User: How does a nanobody grip a mostly helical surface where greasy side chains lie among charged and polar ones? My target is a DUF3791 domain-containing protein from Prevotellaceae.

Target: MSKQVMDRIEYLVLLVAEFAAHNRVSEAKAYRYLNQYGALALCDKHYNVMHTLSVEENIQTLREYCQRRGGNL

Starting nanobody: EVQLAESGGGLVEPGGSLRLSCAASGRDISDYDVGWGRQAPGKQRELVATITISGDPFYVDSVKGRFTISRDNAKNTVYLQMNSLKPEDTAVYYCNAASSSYYRRRGSSWGQGTQVTVSS

Predicted complex (target, then binder):
């Protein structure tokens, strides 16, 4: 597994964990929620820019993205 | 290292338009995904729009339909066309060029920012 693939996986793992913490839910619930609303696909497609942003910038972007698509977190 | 210079900011009335430029030097912008972020006084920086190397855009919902991100690789520049500007768009706008981490030393870079002020 290349270094780049590992960095991408580490970013997504961190992001799920931070989203869970910010919304006071389990990481499993955060993963399913973000996946359900396409937020993980968004982070994957635009990884290059998104991983350079702060955790707070990412979480705000993901929360708004999901809420506009019917999410309640 | 890629170096970025934002320009095109200014003072405009609500409903007005501005076009921001993110001019790259040192490297070809064609090798980078590019994002625009903005930071208003007392607030954290927020993502506004991104464009991939292949030209696929993403917009946060607060600007979708009003802002358009585009790239002109021949001019080594990425643009943000901002229409129907609102007072809440007032911020310093920064561009960011980012690549994959295949070559670990090719990180991201932010410019110095350009002020956009929307007020009557």

Reply: It has to cover the greasy patches while giving partners to the polar groups it takes out of water. In the starting model, binder F58 lies against target L42, H46, T61 and Y65, while binder L47 and W110 cover target L53. Binder D33, T50 and N96 hydrogen-bond to target N48, H46 and T52, respectively.

Numbering runs sequentially along each chain and follows no antibody scheme. Every structure and outcome here is computed, with no experimental confirmation. Each mutant is built on and compared with the incumbent, the best design so far.

User: Would you classify G35I as raising, lowering or preserving predicted affinity?

Reply: Lowering it, so the starting design stays. Binder G35, in CDR1, only grazes target V49, and with isoleucine the model finds no reliable binding arrangement. There may be too little room for a branched side chain.

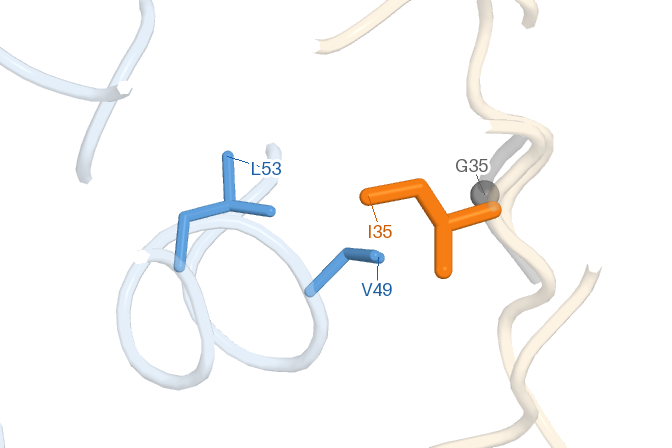
G35I beside target V49 and L53, with the old side chain gray, the new one orange and target residues blue. The close-ups each come from a single predicted structure, whose polar contacts are dashed; the text follows the consensus of the predictions, so the two can differ.

User: Is the S99T mutant expected to hold the target more tightly?

Reply: Seemingly yes, and it becomes the incumbent. Either residue at this CDR3 position just brushes target N48 and H51, so the contacts do not explain the predicted gain.

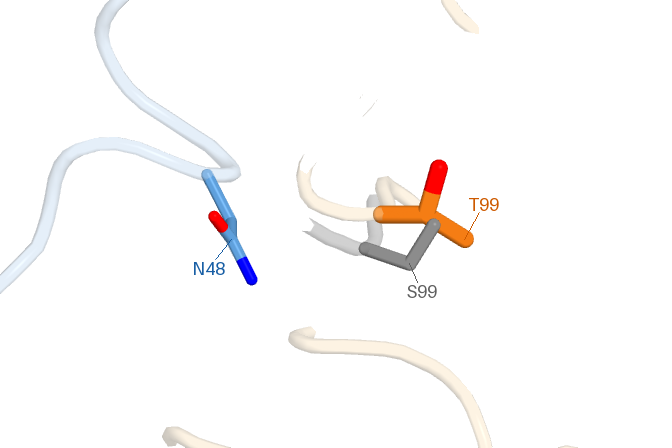
S99T beside target N48.

User: With Y102D, is the binder predicted to become less sticky?

Reply: No, it is predicted to be stickier, and the change is kept. The CDR3 tyrosine rests against target K3 and D7, whereas aspartate has no lasting contact. Perhaps the loop sits better without the bulky ring, but no new contact accounts for the gain.

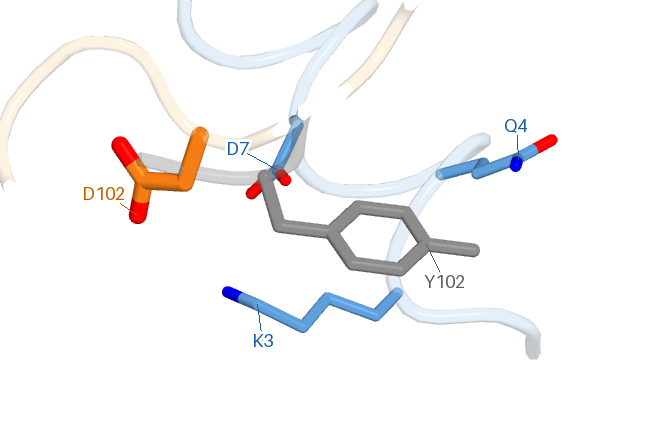
Y102D with target K3, Q4 and D7.

User: How would you classify R105W?

Reply: As strongly affinity-enhancing in the prediction, making it the new incumbent. This CDR3 arginine has no stable partner. Tryptophan lies against target Y11 and V55, and its backbone hydrogen-bonds to that of target H51. Binder D102 now also touches target T52, and binder G107 gains a backbone hydrogen bond with that same threonine. The broad ring plausibly anchors the loop on a hydrophobic patch, letting its neighbors settle.

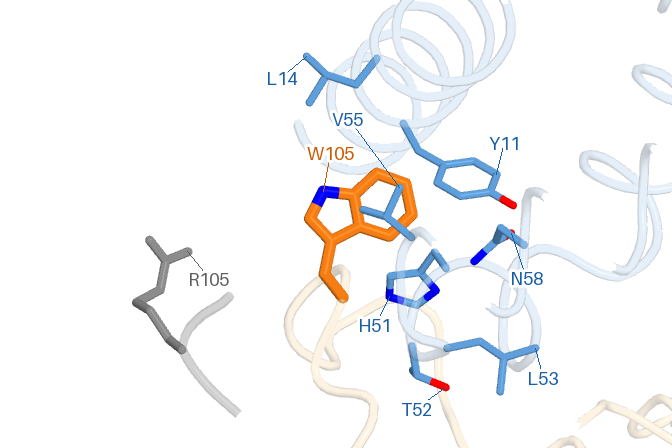
R105W with target Y11, L14, H51, T52 and V55, the old binder overlaid on the new pose.

User: Does Y103K tighten the modelled grip?

Reply: Seemingly not; the modelled grip stays similar, and the incumbent stands. Both side chains only skim target H51 and T52, so trading a ring for a charge probably matters little at this CDR3 position.

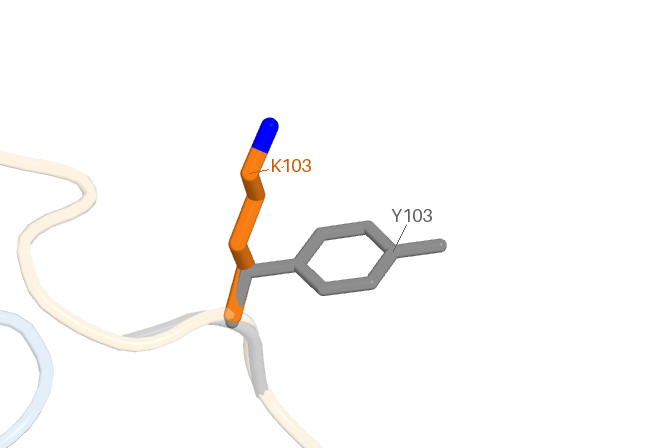
Y103K, with no target residue near enough to draw.

User: Does R106Y make the binder less sticky in the model?

Reply: Yes, it is modelled as less sticky, so the change is dropped. Binder R106, in CDR3, shares a backbone hydrogen bond with target T52. Tyrosine loses that bond and leans on target S54, which suggests that accommodating the ring pulls the backbone out of line.

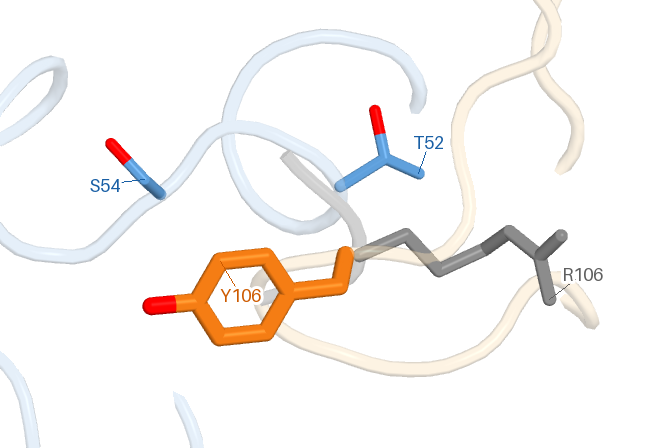
R106Y with target T52 and S54.

User: Is G107N predicted to enhance affinity, reduce it or be neutral?

Reply: The prediction is neutral, so G107 stays. Asparagine preserves the bond between the CDR3 backbone and target T52 and adds contact with target S54. An extra contact need not bring a benefit.

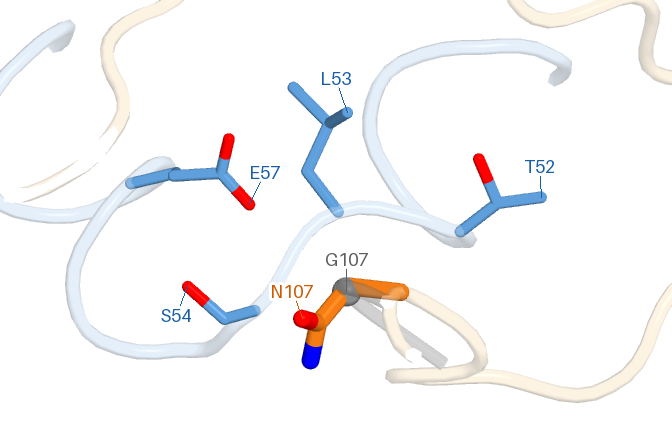
G107N with target T52, L53, S54 and E57.

User: Is G35D expected to hold on more tightly?

Reply: Seemingly not; its predicted grip loosens greatly, and glycine stays. The light touch on target V49 gives way to a complex the model cannot place with confidence. Both a greasy and an acidic replacement fare badly, pointing to limited space, and burying a charge may add to the cost.

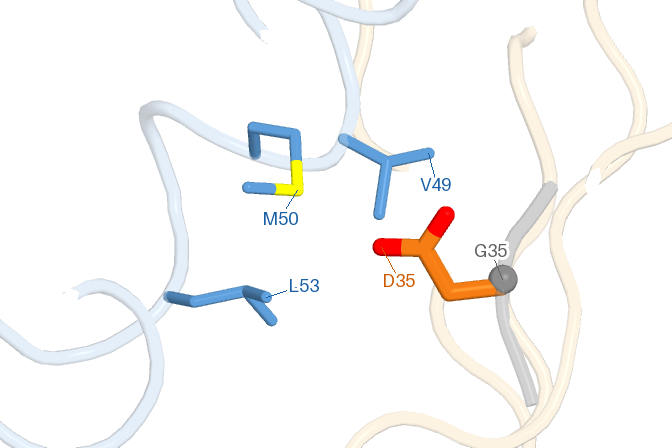
G35D overlaid on the earlier design's pose, with target V49, M50 and L53.

User: With W105Q, does predicted stickiness fall?

Reply: Yes, the mutant is predicted to be far less sticky, so W105 remains. Glutamine loses the contacts with target Y11 and V55 and the backbone bond to target H51, while binder D102 comes away from target T52. Neither arginine nor glutamine engages this patch, which supports the idea that it needs a large hydrophobic surface.

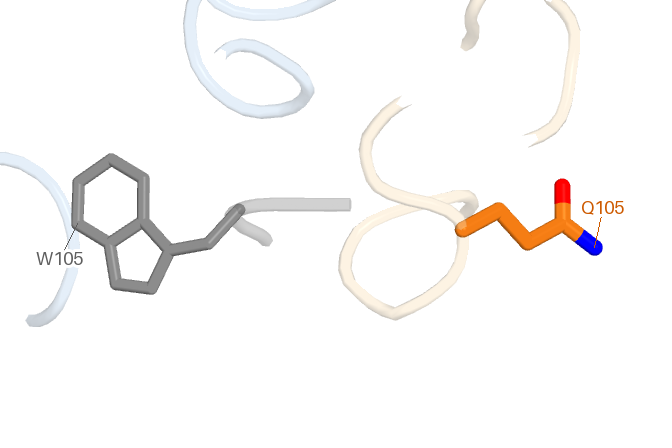
W105Q, with the old binder overlaid on the new pose and no target residue near enough to draw.

User: Which class does V34I fall into?

Reply: Neutral for predicted affinity, and it is not kept. Valine and isoleucine in this CDR1 position both scarcely reach target V49, so the extra carbon appears to find nothing useful to cover.

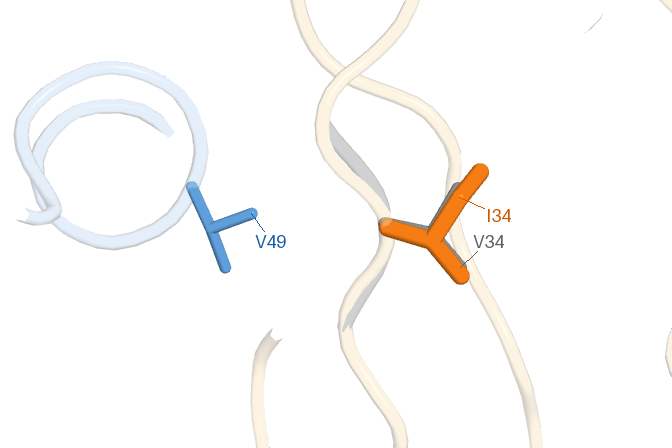
V34I beside target V49.

User: Does T52N, at the binder's own T52, strengthen the computed hold?

Reply: Seemingly not; the computed hold loosens, so threonine stays. This CDR2 residue brushes target K45 and H46, while asparagine brushes only K45. Such faint contacts explain little, though the branched threonine may help shape the loop.

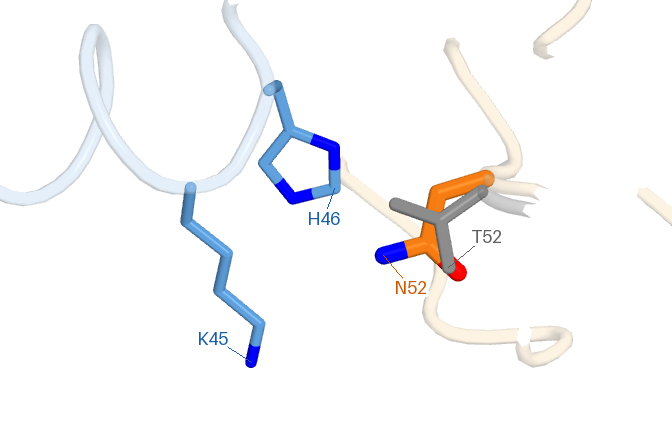
Binder T52N with target K45 and H46.

User: Is the F58V mutant modelled as less sticky?

Reply: Yes, much less in the model, and it is discarded. Binder F58, in CDR2, spans target L42, H46, T61 and Y65, but with valine no dependable pose emerges. A short side chain probably cannot fill the space that the flat ring occupies.

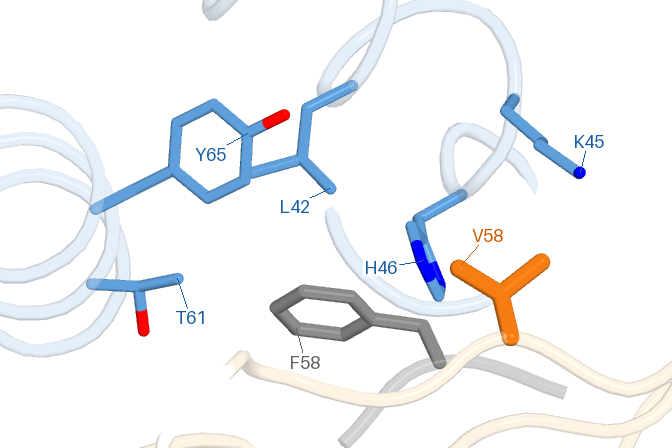
F58V with target L42, K45, H46, T61 and Y65.

User: And how would you classify F58L?

Reply: As strongly affinity-reducing in the prediction, so F58 stays. Leucine still meets target L42 and H46 but misses T61 and Y65, and binder A98 loses contact with target N48. Taken with valine, this suggests that hydrophobicity alone is insufficient and that the ring's reach and shape matter.

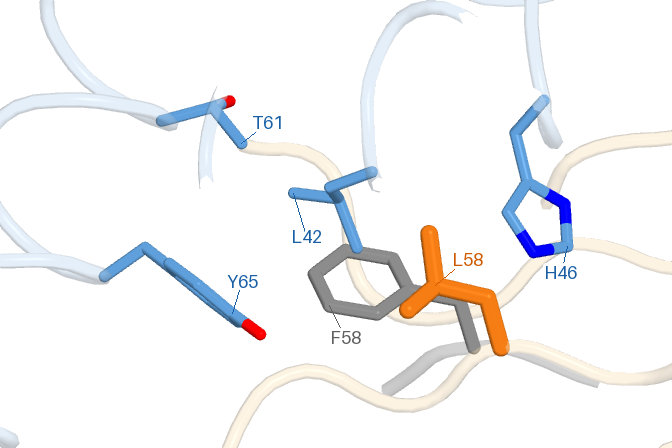
F58L with target L42, H46, T61 and Y65.

User: Does R106G give a tighter predicted grip?

Reply: Seemingly not; the predicted grip is similar, and the incumbent stands. Glycine retains the backbone bond to target T52. Since tyrosine loses that bond and fares worse, the backbone appears to matter more here than the arginine side chain.

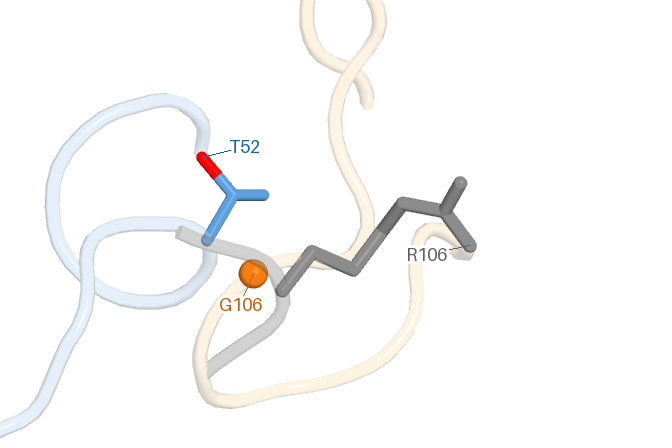
R106G beside target T52.

User: Is D102N expected to leave the binder less sticky?

Reply: No, it is expected to be about equally sticky, and D102 stays. Both residues rest on target T52 and make a backbone hydrogen bond to target H51. Binder A98 loses its contact with target N48 at no clear cost. The negative charge seems dispensable, so the earlier Y102D gain may owe more to removing tyrosine.

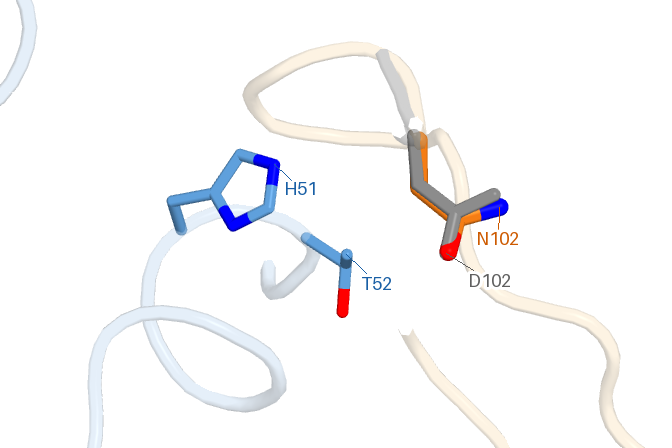
D102N with target H51 and T52.

User: Does D33R enhance, reduce or preserve computed affinity?

Reply: It sharply reduces computed affinity and is rejected. Binder D33, in CDR1, sits against target N48 and hydrogen-bonds to it, whereas arginine leaves the model without a convincing pose. A short carboxylate accepts hydrogen bonds well, and a long, positive donor probably fits neither the space nor the partner.

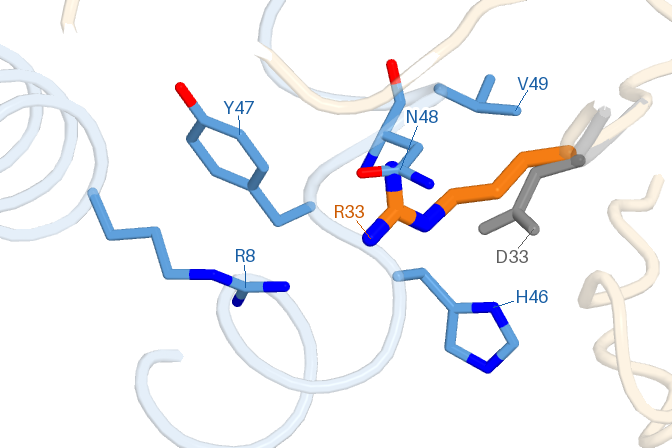
D33R overlaid on the earlier design's pose, with target R8, H46, Y47, N48 and V49.

User: Does the Y103N mutant hold more tightly in the model?

Reply: Seemingly not; its modelled hold is similar, so Y103 stays. Asparagine, like tyrosine and lysine, only skims target H51 and T52. The position appears to tolerate quite different chemistries.

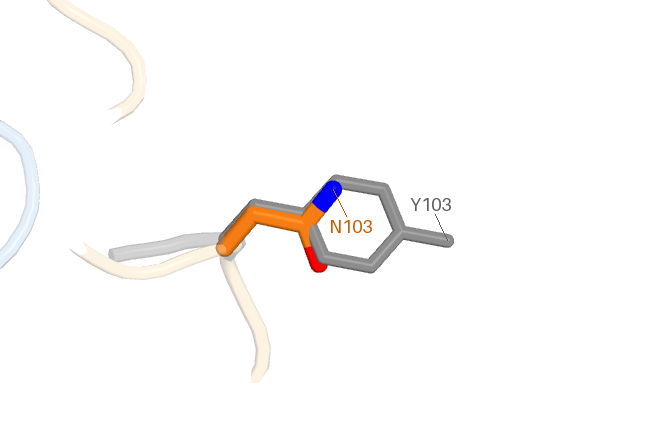
Y103N, with no target residue near enough to draw.

User: Which design comes out best overall?

Reply: The one carrying S99T, Y102D and R105W, which is predicted to bind far better than the start and has a confidently modelled interface.

Final nanobody: EVQLAESGGGLVEPGGSLRLSCAASGRDISDYDVGWGRQAPGKQRELVATITISGDPFYVDSVKGRFTISRDNAKNTVYLQMNSLKPEDTAVYYCNAATSSDYRWRGSSWGQGTQVTVSS

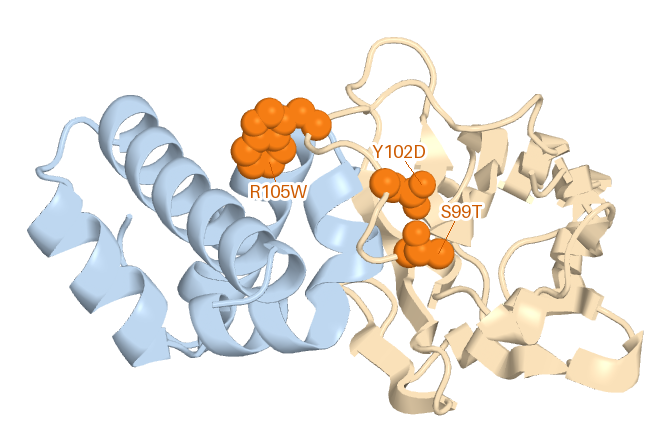
The final complex, with the target pale blue, the binder pale orange and side chains that differ from the start as orange spheres.

User: What does this target want from a binder?

Reply: The predictions favor two aromatic anchors: binder F58 across target L42, H46, T61 and Y65, and binder W105 on target Y11 and V55. They also favor a short hydrogen-bond acceptor at binder position 33, facing target N48, and a CDR3 backbone that pairs with target H51 and T52 through positions 105 to 107.

In the final model, binder L47 and W110 cover target L53, and binder R45, D61 and R104 form salt bridges with target E57, R69 and E10, respectively, though no mutant tests these.

Elsewhere on the binder, the predictions favor glycine at 35, threonine at 52 and 99, and a small polar residue at 102, while 34, 103 and 107 tolerate the changes tried. They argue against giving up either aromatic anchor, crowding position 35, putting arginine at 33, or placing a side chain at 106 that costs the backbone bond to target T52.